Editing a nanobody against a bacterial heavy metal sensor histidine kinase

The target is a bacterial heavy metal sensor signal transduction histidine kinase.

Target sequence: MKSLPIVWQRLVDPEGNTCGRCGNTHESVLAAVEALKEILKPLDVAPILETREIDSESFRVDPSQSNRIWIAGKPIEEWLDAKVSSSCCDTVCEGAHCRTLEIGDRTFEVIPPGMVIKAALIAASKMVDSAKRAGGCACDTGCCTHRHSPF

Starting nanobody sequence: QVQLQESGGGLVQPGGSLRLSCAASGFTFSDYIMYWVRQAPEKGLEWVSTILPNSDIPYYKDSVKGRFTVSRDNAKNTLYLQMNSLKPEDAAQYYCAKLDEEDANPWKNFDSRGQGTQVTVSS

Every structure and every change in binding described here is a computed prediction rather than a measurement.

Variant 1 makes T50P/E102V in the starting binder, the first template. Binder T50 grazes target L121, while binder E102 lies against target R106 and F108, forming a salt bridge with the arginine. In the model, does this pair tighten or loosen the complex?

Result: It loosens the modelled complex greatly, and the template stays. No reliable pose emerges. Proline may distort the binder's strand, and valine cannot form a salt bridge, but their effects cannot be separated.

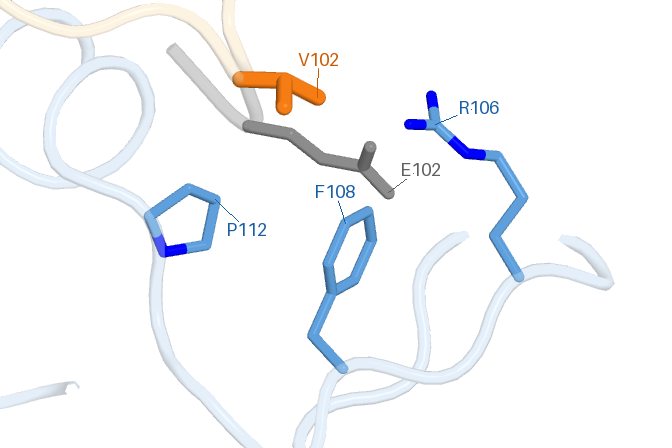
E102V beside target R106, F108 and P112, with the old side chain gray, the new one orange and target residues blue. The close-ups each come from a single predicted structure, whose polar contacts are dashed; a bond that most other predictions lack is treated as absent in the text.

Variant 2 is E102D/A104L. It shortens the acid that meets target R106 and F108, and enlarges an alanine that brushes target A31 and P113. Should this pair be avoided?

Result: Not necessarily; it is predicted to be about neutral, and is not kept. The aspartate loses the salt bridge and only skims target P112 and P113. The leucine's contacts are all faint, suggesting that its bulk adds little.

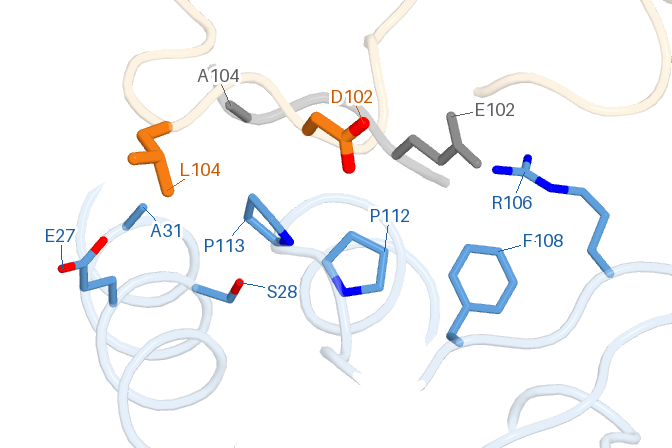
E102D/A104L among target E27, A31, R106, F108, P112 and P113.

Variant 3 is P53D, at a CDR2 position with no steady target contact. Does it compromise recognition of the target?

Result: No, predicted recognition improves, and this becomes the template. Binder D53 forms a salt bridge with target K118. Pairing that lysine with an opposite charge probably explains the gain.

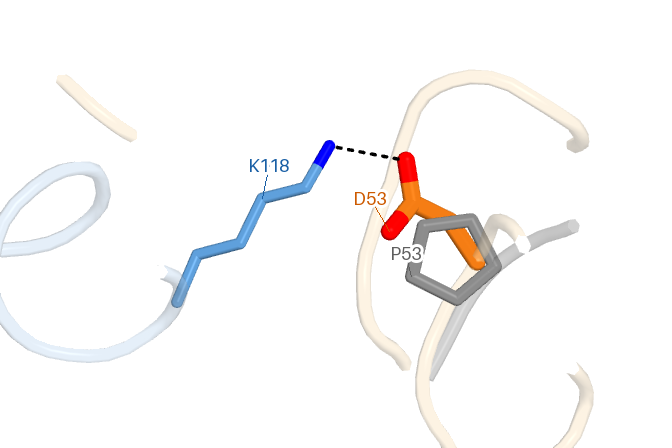
P53D near target K118, with the old binder laid onto the new pose.

Variant 4 is S55G/E102D. Binder S55 has no lasting target contact, and E102 in this template only grazes target P112. Does the pair bring a gain in affinity?

Result: No, predicted affinity is about unchanged, and the template stays. The glycine finds no partner and the aspartate merely brushes target P112 and P113, so little seems to be gained or lost.

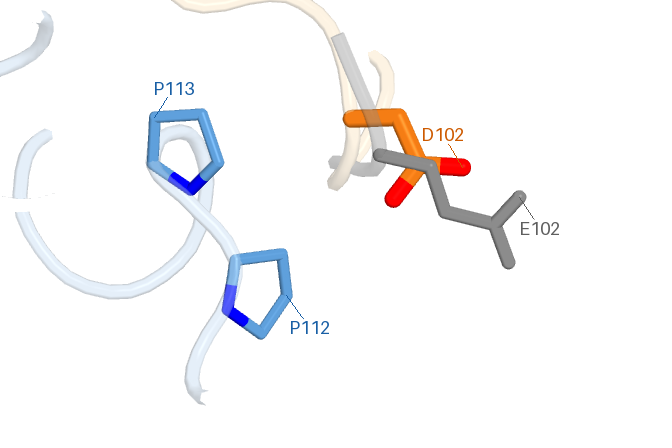
E102D beside target P112 and P113.

Variant 5 is L99M, replacing a CDR3 leucine that rests on target G114 and I117. Does it leave binding intact?

Result: Yes, predicted binding is essentially untouched, and the edit is not kept. Methionine holds on to target I117 but not G114. One sizeable nonpolar side chain apparently stands in for the other.

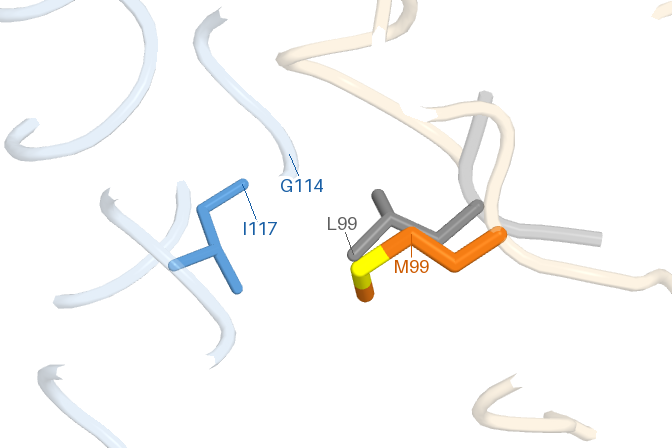
L99M beside target G114 and I117.

Variant 6 is D53F/A104L. Binder D53 pairs with target K118, and binder A104 lightly touches target A31 and P113. Do these edits tighten or loosen the computed complex?

Result: They loosen the computed complex greatly and are dropped. There is no dependable pose. A104L is tolerated in variant 2, so suspicion falls on D53F, which removes the salt bridge and may crowd the site with its ring.

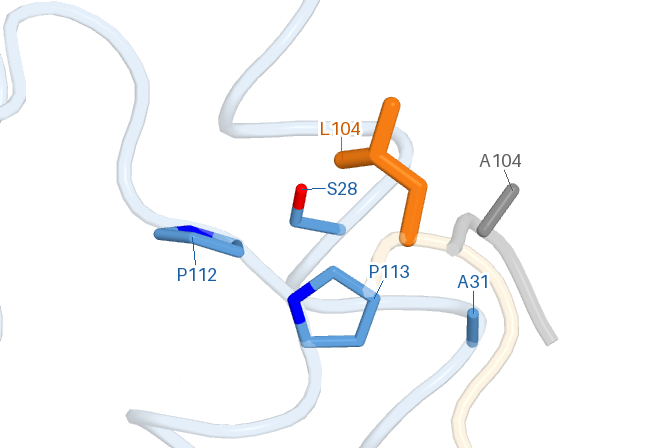
A104L near target S28, A31, P112 and P113.

Variant 7 is A104F/W107F. The alanine skims target A31 and P113, while the tryptophan lies on target A35 and I39 and hydrogen-bonds to E38. Should this combination be avoided?

Result: Yes, predicted binding drops, and the template stays. Binder F104 reaches target I117, binder F107 meets target A35 and E38, and binder E101 leaves target P112. Phenylalanine cannot donate tryptophan's hydrogen bond, which may matter in this loop, though neither edit is isolated.

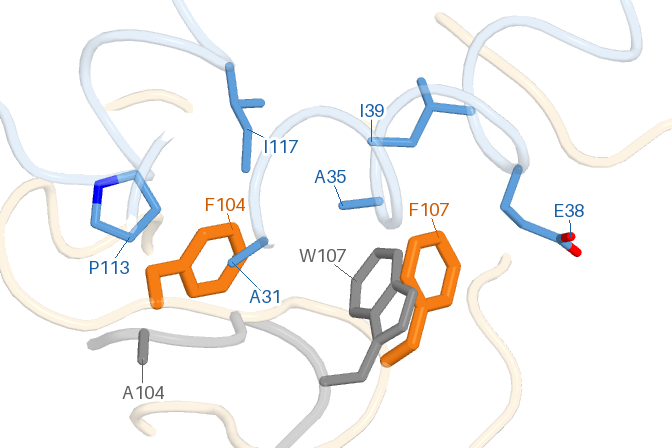
A104F/W107F among target A31, A35, E38, I39, P113 and I117.

Variant 8 is L99Q/A104K/W107F. The leucine contacts target G114 and I117, the alanine grazes A31 and P113, and the tryptophan engages A35, E38 and I39. Do these edits compromise recognition?

Result: Yes, predicted recognition suffers, and none is kept. The lysine forms a salt bridge with target E27 and touches A31, but the glutamine loses target I117, and the phenylalanine keeps its neighbours without the hydrogen bond. Those losses may outweigh the new charge pair.

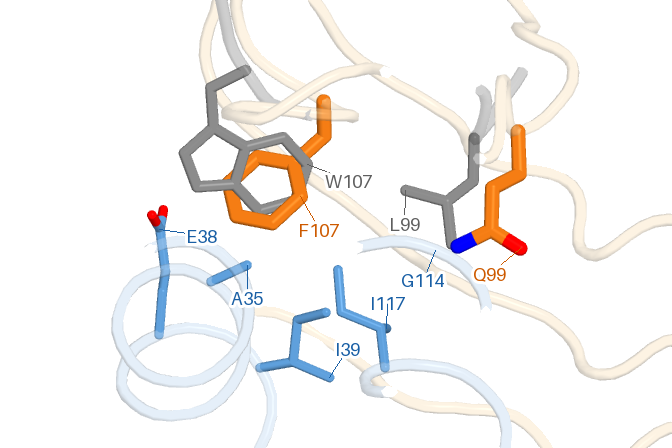
L99Q/W107F with target A35, E38, I39, G114 and I117.

Variant 9 is T50D/P58I. Binder T50 just reaches target I39 and L121, and binder P58 has no steady partner. Does this pair raise affinity?

Result: No, it sharply reduces predicted affinity and is discarded. The contacts hardly change, so they do not explain the fall. One possibility is that aspartate must shed water beside nonpolar target residues with no positive charge to compensate.

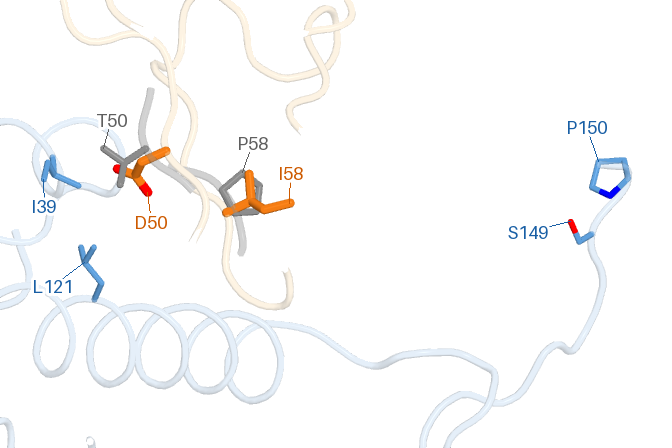
T50D/P58I with target I39, L121, S149 and P150.

Variant 10 is I33W/D100N. Binder I33, in CDR1, leans on target K118, and binder D100 brushes target G114. Do these edits leave binding intact?

Result: No, they severely impair predicted binding, and the template stays. Without a trustworthy pose, the cause is uncertain. Tryptophan may be too large beside the lysine, or losing the aspartate's charge may unsettle CDR3.

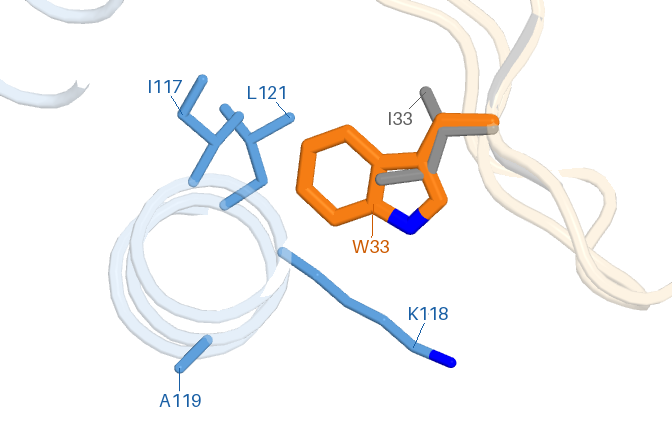
I33W near target I117, K118 and L121, with the variant laid onto the earlier design's pose.

Variant 11 is E102R, reversing the charge of a residue that only skims target P112. In the model, does it tighten or loosen the complex?

Result: Neither; the modelled complex is about as tight as before, and the edit is not kept. Arginine grazes target P112 and P113. Charge at this position seems to matter little in this template, where it forms no salt bridge.

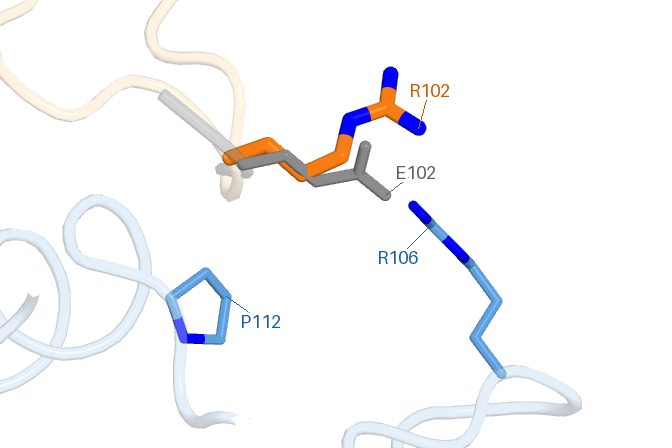
E102R beside target R106 and P112.

Variant 12 is D56K/E101L. Binder D56 makes no steady contact, while E101 forms a salt bridge with target R106 and rests against target P112. Should this pair be avoided?

Result: No, it boosts predicted binding and becomes the template. Binder L101 sits against target M115, and its backbone hydrogen-bonds to those of target G114 and M115. Binder E102 takes over the bridge to target R106. Leucine may suit this nonpolar patch while its neighbour supplies the charge, though D56K could also contribute.

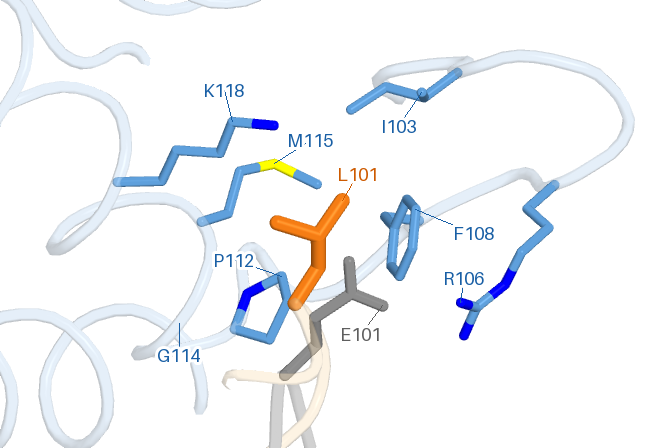
E101L among target R106, F108, P112, G114, M115 and K118.

Variant 13 is A104K alone, where the alanine lightly touches target A31 and P113. Does it compromise recognition?

Result: No, predicted recognition is practically unaffected, and the template stays. Lysine makes the same faint contacts and no salt bridge, so its charge apparently goes unused in this pose.

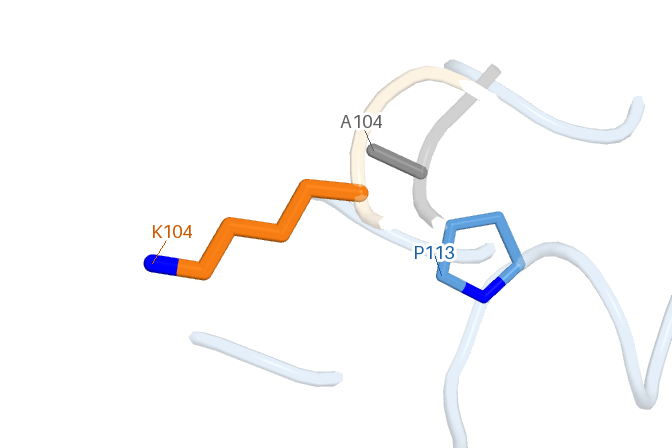
A104K beside target P113.

Variant 14 is L99V, shortening the side chain that rests on target I117. Is it a gain-of-affinity edit?

Result: No, it reduces predicted affinity and is dropped. Valine has no steady target contact, probably because it is too short. Binder E102 also loses target R106, and binder W107 loses target A35. New packing by binder L52 and A104 apparently fails to compensate.

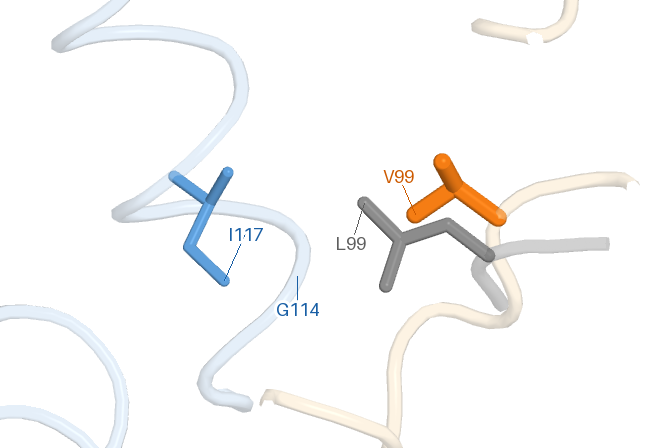
L99V beside target G114 and I117.

Variant 15 is E102D/W107F/F110P. The glutamate pairs with target R106, the tryptophan lies on target A35 and I39 and hydrogen-bonds to E38, and binder F110 has no steady contact. Do these edits leave binding intact?

Result: Yes, and predicted binding improves, making this the template. The aspartate keeps the salt bridge and adds target P112, while binder F107 fits against target A35, I39 and I117. Binder P106 gains target P113 and I117 as binder L99 loses the latter. Since W107F also appears in two poorer variants, the new proline may reshape CDR3 to suit the smaller ring, but no edit can be credited alone.

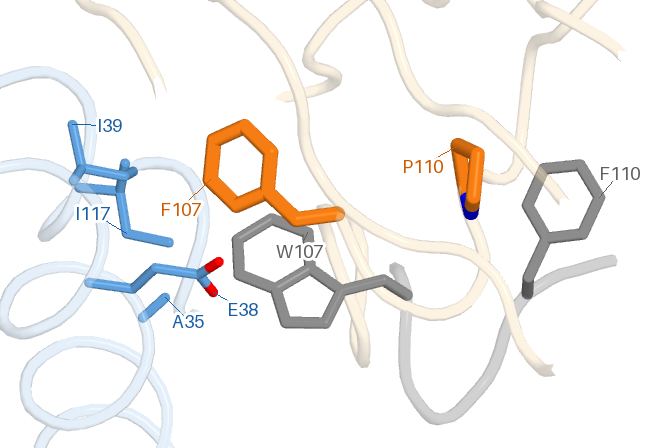
W107F/F110P with target A35, E38, I39 and I117.

Variant 16 is I33V/P58Q. Binder I33 rests against target K118, and binder P58 has no lasting contact. Does the pair tighten or loosen the modelled complex?

Result: It loosens the modelled complex, and the template stays. Valine still meets target K118 and glutamine finds no partner, so the contacts offer no clear explanation. The smaller valine may cover the lysine less well.

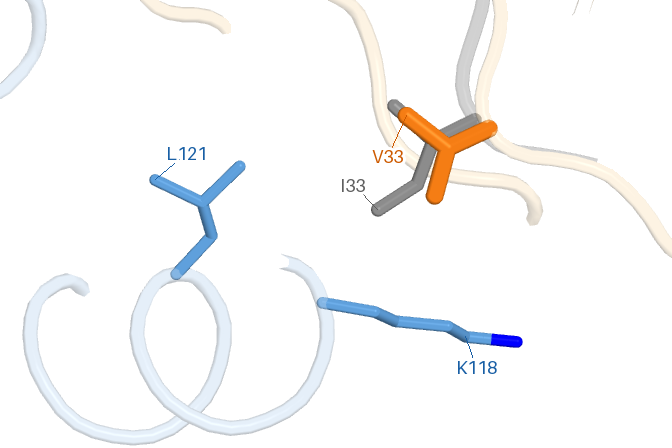
I33V beside target K118 and L121.

Variant 17 is P58K/A104K. The proline has no steady partner, and the alanine only brushes target P113. Should these edits be avoided?

Result: No, they boost predicted binding and enter the template. The pose shifts, and binder K104 forms a salt bridge with target E27, while binder K58 makes no steady contact. Binder I57 gains target I122, and binder L101 trades target M115 for F108 and P112. Salt bridges from binder K61 to target E38 and binder D102 to target R106 disappear. Because A104K alone is neutral in variant 13, any benefit from it probably depends on P58K or the altered CDR3.

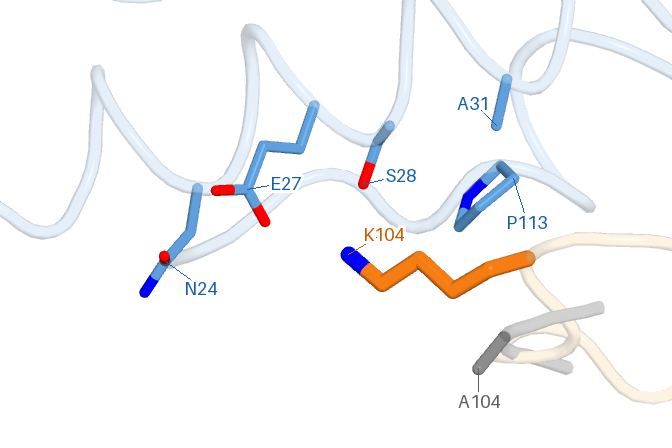
A104K among target N24, E27, S28, A31 and P113.

Variant 18 is T50M, at the threonine that skims target I39 and L121. Does it compromise recognition?

Result: No, predicted recognition is about the same, and the edit is not kept. Methionine settles against target I39, binder K104 gains target A31, and binder F107 trades target I117 for E38. The site seems to accept a longer nonpolar side chain by rearranging, without net benefit.

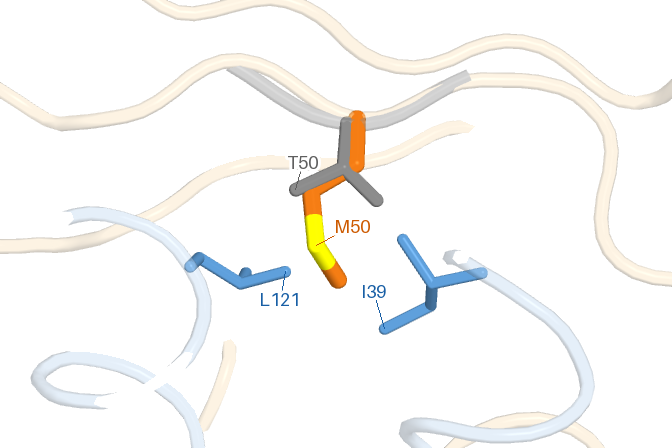
T50M beside target I39 and L121.

The best design overall is variant 17, carrying P53D/D56K/P58K/E101L/E102D/A104K/W107F/F110P. It is predicted to bind far better than the starting nanobody, and its interface is modelled with confidence.

Final sequence: QVQLQESGGGLVQPGGSLRLSCAASGFTFSDYIMYWVRQAPEKGLEWVSTILDNSKIKYYKDSVKGRFTVSRDNAKNTLYLQMNSLKPEDAAQYYCAKLDLDDKNPFKNPDSRGQGTQVTVSS

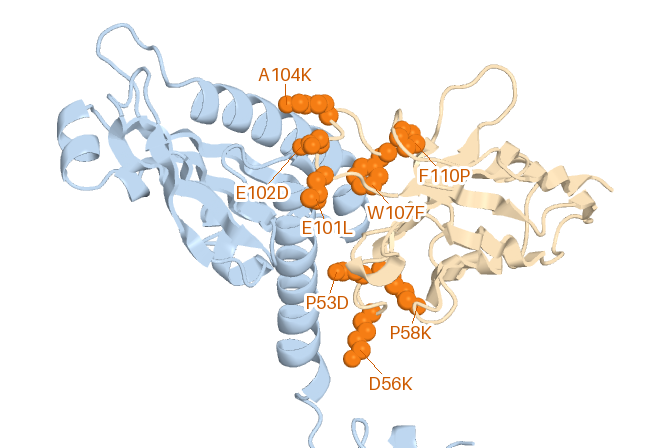
The whole final complex, with the target pale blue, the binder pale orange and side chains that differ from the start as orange spheres.

The predictions favor a binder that covers the target's nonpolar helical surface. From the starting design, binder W47 remains against target E38 and I39, binder L52 against target L121, and binder I57 against target S125. Binder Y59 contacts target I39, L40, L43 and L121 and hydrogen-bonds to the target backbone. No variant tests these positions.

Among the edited sites, the predictions favor isoleucine at binder 33 and aspartate at 53, both meeting target K118. In CDR3 they favor leucine or methionine at 99, leucine at 101 beside target F108, P112 and G114, lysine at 104 facing target E27, and phenylalanine at 107 against target A35, I39 and I117. The last three accompany gains only in combination, so they are best kept with their companion edits. Binder position 102 tolerates several charged side chains.

The predictions argue against valine at binder 99. Less certainly, because the edits come in groups, they also disfavor glutamine there, proline or aspartate at 50, a bulky ring at 53, and either tryptophan or valine at 33.